A lone arginine stood out on this binding site, a long, positively charged side chain on a helical surface made mostly of alanines, leucines and other nonpolar residues. It belonged to our target, an XRE family transcriptional regulator from Sphingomonadaceae.

Here was the target sequence: MTKPRVPDTFADAMTTVRIALGINETVRVAIAAAGRTYEKSTIYDWGNKDTGTLPSLELALAFDRAYRLAGGEDAPFRDAFAQQLESALNDADACRRSLVTESAAFVREAAEATEALFHAAQPGASSREIHRALVEAQQVERAARPLRRRLASFLRPAIRASAGKSGGTHQ

And here was the starting design, a minibinder of 79 residues: SSEKIIEQLKKLRDEVEKLNKKHPDPVLETIIEVVNVMINILKTMNGGNSDEIEKIVQILLKALQEYHNDLQKIVEANS

Backbone model:
């Protein structure tokens, strides 16, 4: 049984990359970036928050690059790092500005999706109208992601209380 | 079916309305409005595209439900 994922952790970023690329491609990316061999079990360990191991920064960058090249719209390790840094700095003003921006985007996308859905539900709606409603609904889900990440950050336990757990290595 | 989806939408709306009364928030108000529109669309649609409309509503419902679930965890953690 797979453990629940914890958003904005580096383990969650590793899992996101592995799911998007598949385990074999993820291993190939690691080997290419570091110039040494890695086992599949190492990738799975990096995705398990309880192991206390993480990829090197060099590998995290390579994973984010490969994720983007494979069609990902985010950068999982970059986003995890940015969110944890913002939380660690307790920057209430930056958090408030981001929340305002994220909420505005969500409200705008929700309004567009309901308009598109109304048109798609009319008798005789075209395939284009139905497709637009699908796209707009997907945009609402995308707009909700930053809000959910920000809310989840309020649930994250204090990581620094276990200082020895964040020392990942590819060695 | 649309009847099952409507029941899920009503349940979500009721939960969000309770939370919004305790902690007023424009995002929660938007969720309520979107849910109300979706319920109305499902009750009044008469086209041949009902399966596609239901799928689209389920995408929206899932996104809204997940956001609400995250909020509930925060409320429970802070109570």
């Amino acid at each position: 049984m797979t453990k629940p994922r914890v958003p904005d952790t580096f383990a969650d970023a590793m899992t996101t990359v592995r799911i998007a690329l598949g385990i074999n491609e993820t291993v190939r990316v690691a080997i290419a970036a570091a110039g040494r061999t890695y086992e599949k079990s190492t990738i799975y360990d990096w995705g398990n928050k309880d192991t206390g191991t993480l990829p090197s920064l060099e590998l995290a960058l390579a994973f984010d690059r490969a994720y983007r090249l494979a069609g990902g719209e985010d950068a999982p390790f970059r986003d995890a790092f940015a969110q944890q840094l913002e939380s660690a700095l307790n920057d209430a003003d930056a958090c408030r500005r981001s929340l305002v921006t994220e909420s505005a985007a969500f409200v705008r996308e929700a309004a567009e999706a309901t308009e598109a859905l109304f048109h798609a539900a009319q008798p005789g709606a075209s395939s284009r109208e139905i497709h637009r409603a699908l796209v707009e609904a997907q945009q609402v889900e995308r707009a909700a992601r930053p809000l959910r990440r920000r809310l989840a950050s309020f649930l994250r336990p204090a990581i620094r209380a276990s200082a020895g757990k964040s020392g990942g290595t590819h060695q | 079916s649309s009847e099952k989806i409507i029941e899920q939408l009503k349940k979500l709306r009721d939960e969000v309305e309770k939370l919004n009364k305790k902690h007023p928030d424009p995002v929660l108000e938007t969720i309520i409005e979107v849910v109300n529109v979706m319920i109305n669309i499902l009750k009044t649609m008469n086209g041949g595209n009902s399966d596609e409309i239901e799928k689209i509503v389920q995408i929206l419902l899932k996104a809204l439900q997940e956001y609400h679930n995250d909020l509930q965890k925060i409320v429970e953690a802070n109570s």

The structures were all computed, and each effect on binding was a judgment drawn from a predicted interface, with nothing measured.

That arginine was the target's Arg148, and it formed salt bridges with the binder's Glu66 and Asp70. Around it, the binder's second and third helices lay along a surface running from the target's Phe118 and Ile130 at one end, past Phe106, to Phe154 and Leu155 at the other. Each variant was made from the best design so far, which I'll call the parent.

We began with N49Y/L60I. The binder's Asn49, in a loop, had touched the target's Ile130, while Leu60, on the third helix, had rested against Ala137 and Val140. This variant was predicted to outperform the parent, and it took over that role. Tyr49 found no steady partner, but Ile60 now bridged the target's Ala113 and Ala137. Elsewhere, the binder's Met45 gained Ala121 as Ile53 lost it, and Ala63 reached Phe106. Branched isoleucine may have fitted better between the small alanines, though the two mutations were never separated.

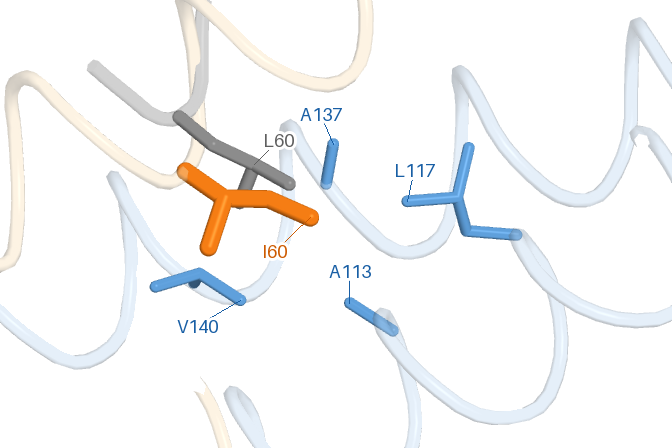
L60I beside the target's Ala113, Leu117, Ala137 and Val140, with the old side chain gray, the new one orange and target residues blue. Each close-up shows one of several predicted models, with close polar atoms joined by dashes; the description keeps to bonds found in a majority of the models.

Next came A63Q/N78H, both on the third helix. The binder's Ala63 had touched the target's Phe106, and Asn78 had no regular contact. With these mutations, binding was expected to increase, and both were carried forward. Gln63 kept Phe106 and extended to Val140 and Glu141, while His78 just grazed Phe154. Glutamine's length and polar tip plausibly suited a spot where nonpolar and charged surface met, although histidine may have contributed.

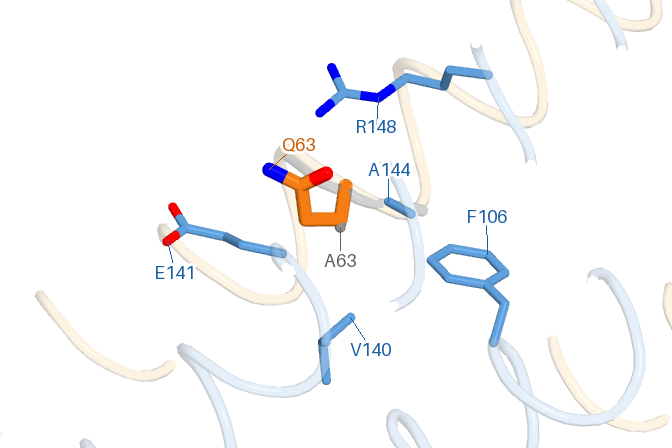
A63Q among the target's Phe106, Val140, Glu141, Ala144 and Arg148.

M45Y changed a binder loop methionine that had leaned on the target's Ala121. Predicted binding held steady, and the parent stayed. The tyrosine spread over Ala121, Gln122 and Pro123, and the binder's Ile53 regained Ala121. Covering more of this rim apparently added little.

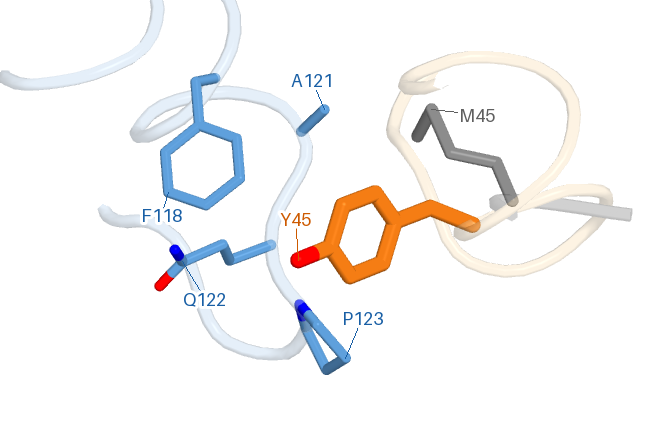
M45Y with the target's Phe118, Ala121, Gln122 and Pro123.

In V34M/I59F, the binder's Val34, on the second helix, had sat against the target's Ala111, and Ile59, on the third, against Ala137 and Glu141. The variant was predicted to underperform the parent by a wide margin and was dropped. The binder shifted, placing Met34 against Ala110, Thr114 and Val140, and Phe59 against Ala137 and Gln138. Tyr49 picked up the target's Ser126 and Ser127, but Met45, Ile60 and Ile74 lost Ala121, Ala113 and Leu155, respectively. Either larger side chain could have pushed the helices out of their close fit.

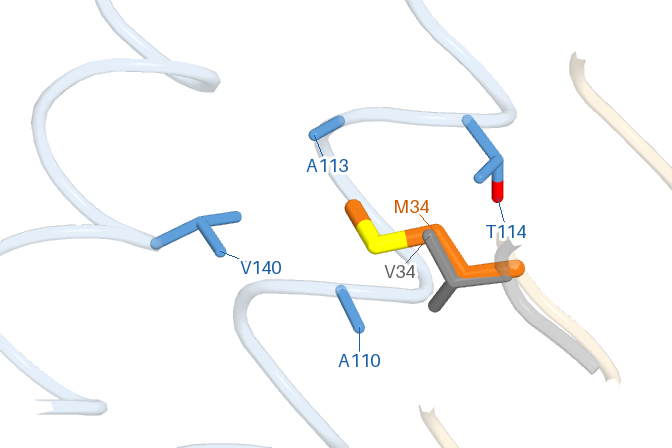
V34M with the target's Ala110, Ala113, Thr114 and Val140, the old binder laid onto the new pose.

Q8E/V27I paired the binder's Gln8, on the first helix and without a steady target contact, with Val27, which had met the target's Ser103 and Val107 from the second helix. Binding was expected to stay level, so the parent remained. Glu8 likewise had no partner, Ile27 kept the valine's neighbors, and the binder's Met38 gained Leu117. Neither the new charge nor the extra carbon seemed to matter much.

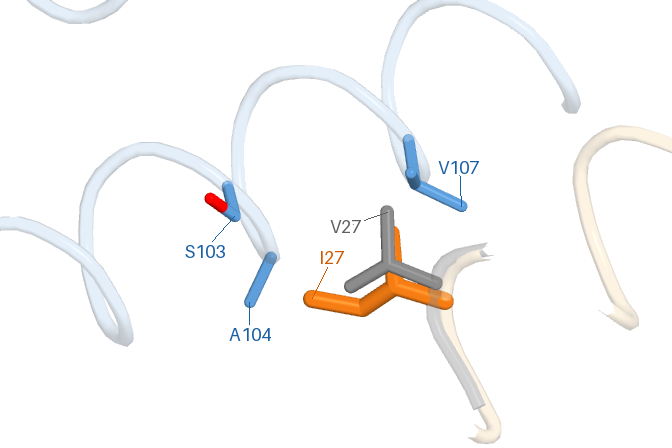
V27I next to the target's Ser103, Ala104 and Val107.

Then we had D14S/I74V. The binder's Asp14, on the first helix, had no lasting contact, whereas Ile74, late in the third, had nestled among the target's Leu151, Phe154 and Leu155. Modelled binding held steady, and neither mutation was kept. Ser14 stayed out of the interface, Val74 retained the same partners, and the binder's His78 settled against Phe154. A smaller branched, nonpolar side chain seemed sufficient for this patch.

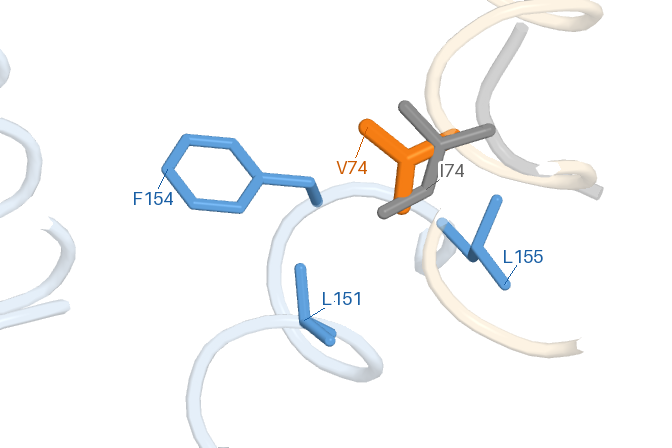
I74V against the target's Leu151, Phe154 and Leu155.

V27I also appeared alone, again replacing the binder valine that had touched the target's Ser103 and Val107. In the prediction it matched the parent, which stayed in place. The isoleucine added Ala104 to those contacts, suggesting that this edge had room for another carbon but offered little reward for it.

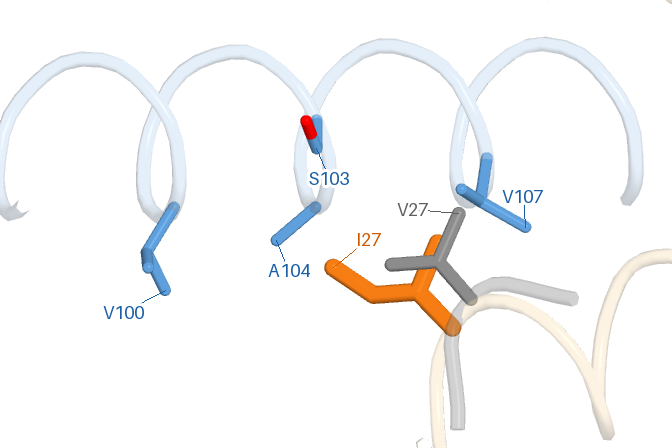
V27I with the target's Val100, Ser103, Ala104 and Val107.

With V34K/I56V, we changed the binder's Val34, beside the target's Ala111, and Ile56, which had fitted among Leu117, Ala133 and Leu134. Binding was expected to fall sharply, and the variant was set aside. The model could not place the binder reliably, so there were no new contacts to read. Lysine may have brought too much length and charge against a small alanine, or valine may have left a hollow at position 56.

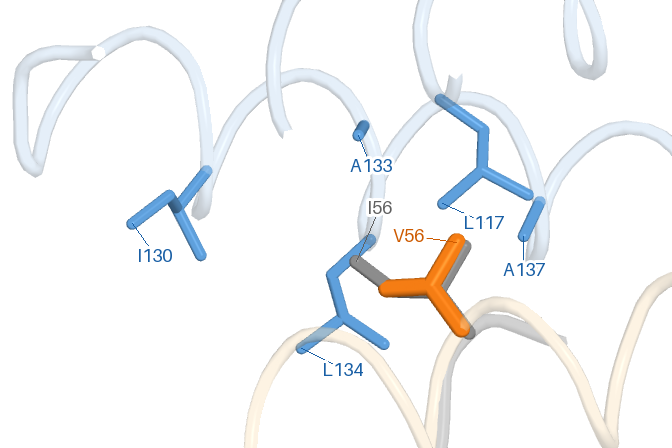
I56V with the target's Leu117, Ile130, Ala133, Leu134 and Ala137.

V57A shortened a side chain on the binder's third helix that had pressed against the target's Leu117. Predicted binding improved, and this became the parent. Ala57 only brushed Leu117, but the binder's Tyr49 now lay against Ser126 and Ile130 and hydrogen bonded to the backbone of Ser127. Met45 lost Ala121, and Ile53 lost Ala120. Removing bulk may have let this end of the binder settle differently, and alanine also favors a helix more than valine does.

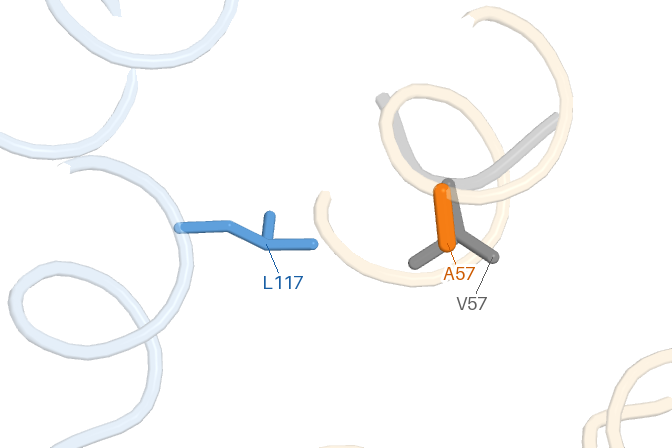
V57A beside the target's Leu117.

E66S/I74Q altered the binder's Glu66, a salt-bridge partner of the target's Arg148, and Ile74, which had contacted Leu151, Phe154 and Leu155. The variant was predicted to underperform the parent badly and went no further. No dependable arrangement of the complex emerged. Serine removed a charge that complemented the arginine, while glutamine offered a polar amide to an oily patch, and either could have been responsible.

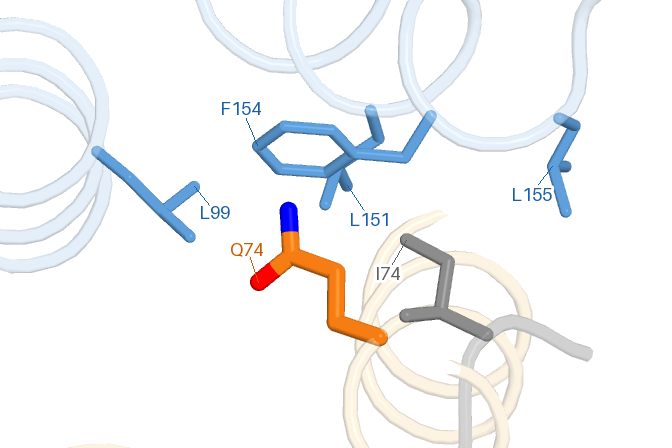
I74Q with the target's Leu99, Leu151, Phe154 and Leu155, the variant laid onto the earlier design's pose.

In L64G/I74Y, the binder's Leu64 had rested on the target's Phe106 from the third helix, and Ile74 again started in its leucine and phenylalanine patch. Binding was expected to decrease greatly, so we kept the parent. The binder's position was too uncertain to assign contacts. Glycine would strip away the packing against Phe106 and could loosen the helix, while tyrosine might have been too bulky at position 74.

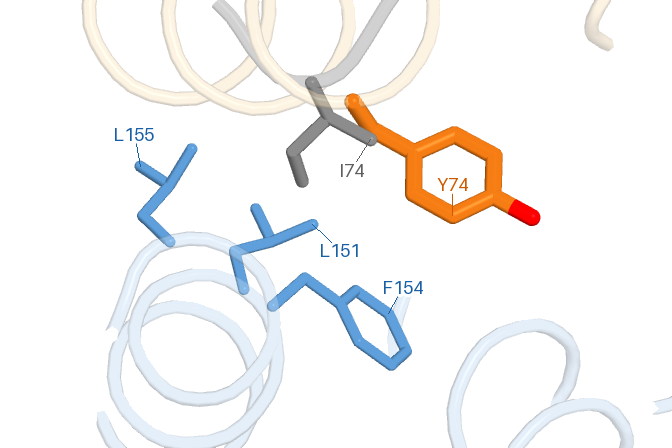
I74Y with the target's Leu151, Phe154 and Leu155, the variant laid onto the earlier design's pose.

L64K changed only that binder leuccine-to-ring contact, replacing Leu64 where it had met the target's Phe106. Computed binding deteriorated severely, and the mutation was discarded. Again the model found no convincing placement, and here a single mutation was enough. The position probably needed a substantial nonpolar side chain, which would account for both lysine and glycine.

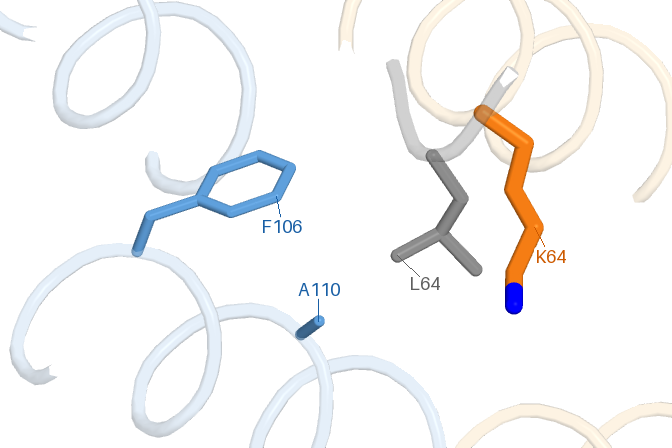
L64K with the target's Phe106 and Ala110, the variant laid onto the earlier design's pose.

M38N/I53K involved both contacting helices. The binder's Met38 had lain against the target's Thr114, and Ile53 against Leu117 and Ala121. This variant was predicted to fall far short of the parent and was not retained. It gave no trustworthy binding geometry. Both mutations put polar groups where nonpolar side chains had packed, a likely cost that we could not divide between them.

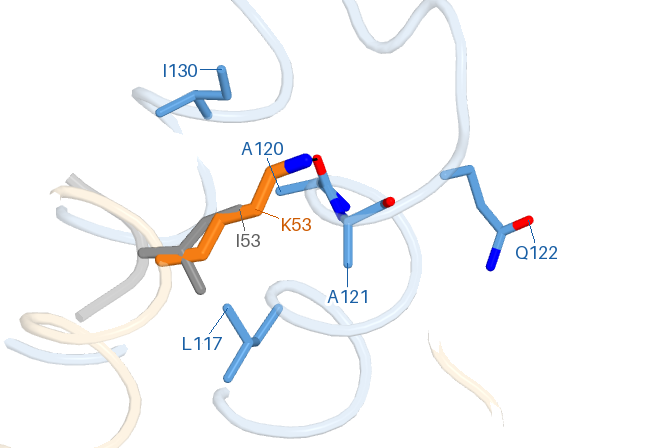
I53K with the target's Leu117, Ala120, Ala121, Gln122 and Ile130.

N46Q lengthened a binder loop residue that had only skimmed the target's Ala121. Binding was expected to stay level, leaving the parent unchanged. Gln46 reached Pro123, but, as with tyrosine at position 45, extending along this rim seemed to make little difference.

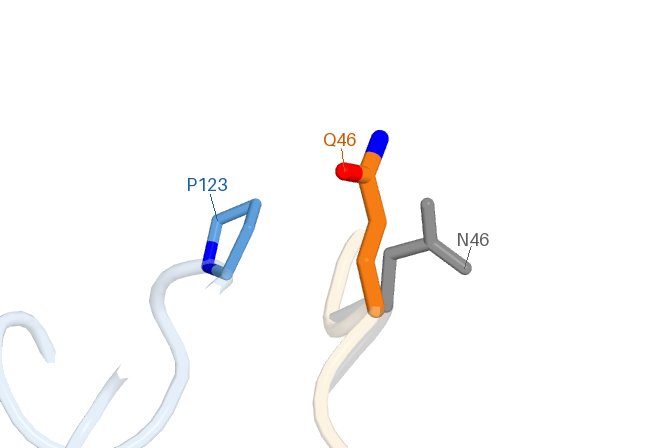
N46Q beside the target's Pro123.

For I59Q/I74N, the binder's Ile59 had touched the target's Ala137 and Glu141, and Ile74 had touched Leu151, Phe154 and Leu155. Predicted binding deteriorated steeply, and the parent stood. The binder moved, and neither new amide held a steady contact. Its Glu66 also stopped packing against Arg148, and Asp70 lost Leu151. Making both positions polar probably loosened the third helix's hold, though neither mutation was tested alone.

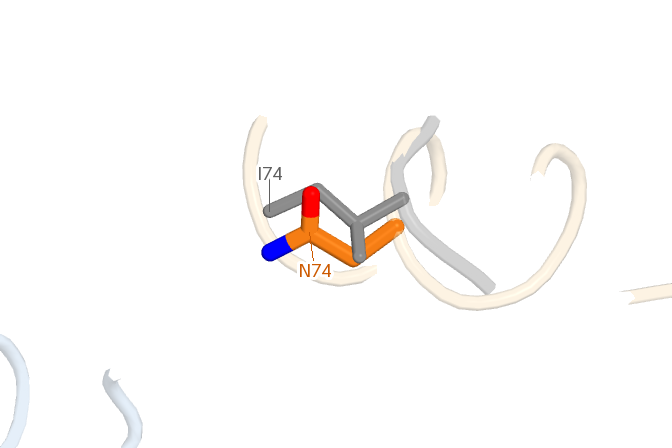
I74N with the old binder laid onto the new pose and no target residue near enough to be drawn.

In I53V/K73Q, the binder's Ile53 had contacted the target's Leu117 and Ala121, and Lys73, on the same helix, had lain along Leu155. The variant was predicted to match the parent and was not carried forward. Val53 kept its partners and added Ala120, while Gln73 made only glancing contact with Leu155. Position 53 seemed to accept a smaller side chain that stayed nonpolar, and the lysine appeared dispensable.

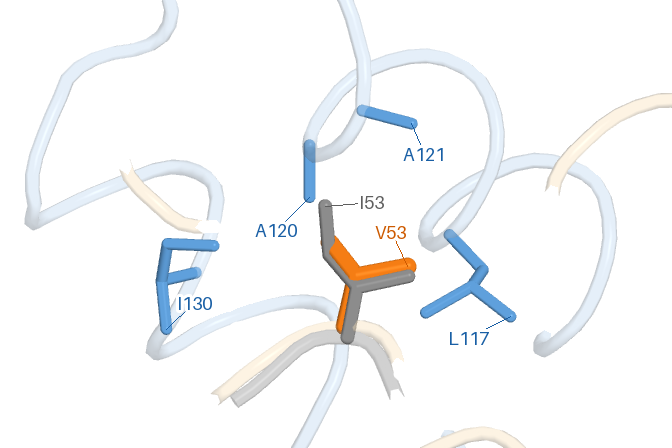
I53V with the target's Leu117, Ala120, Ala121 and Ile130.

The best design overall therefore carried N49Y/V57A/L60I/A63Q/N78H. It was predicted to bind far better than the starting design, with a confidently modelled interface.

Here was its sequence: SSEKIIEQLKKLRDEVEKLNKKHPDPVLETIIEVVNVMINILKTMNGGYSDEIEKIAQIILKQLQEYHNDLQKIVEAHS

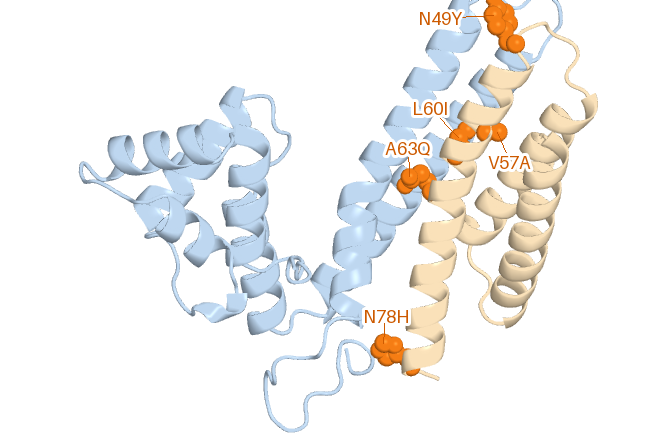
The whole final complex, with the target pale blue, the binder pale orange and the side chains that differ from the start as orange spheres.

So what did this target want? The predictions favored a close-fitting nonpolar face on the binder. The clearest case was Leu64 against the target's Phe106. Isoleucine or valine suited position 74, against Leu151, Phe154 and Leu155, and position 53, against Leu117 and Ala121. The best design also kept the binder's Val34, Met38, Ile56 and Ile59, and its acidic Glu66 and Asp70 facing the target's Arg148, although none was tested in isolation.

The predictions also favored a small alanine at binder position 57, accompanied by Tyr49 reaching the target's Ser127 backbone. Ile60 between the target's alanines and Gln63 beside Val140 and Glu141 each arrived in a favorable pair. Extra reach at binder positions 27, 45 and 46 brought no predicted gain. Above all, the predictions argued against a charge at position 64 and, less directly, against glycine there, polar residues elsewhere on the nonpolar face, and added bulk at positions 34, 59 and 74.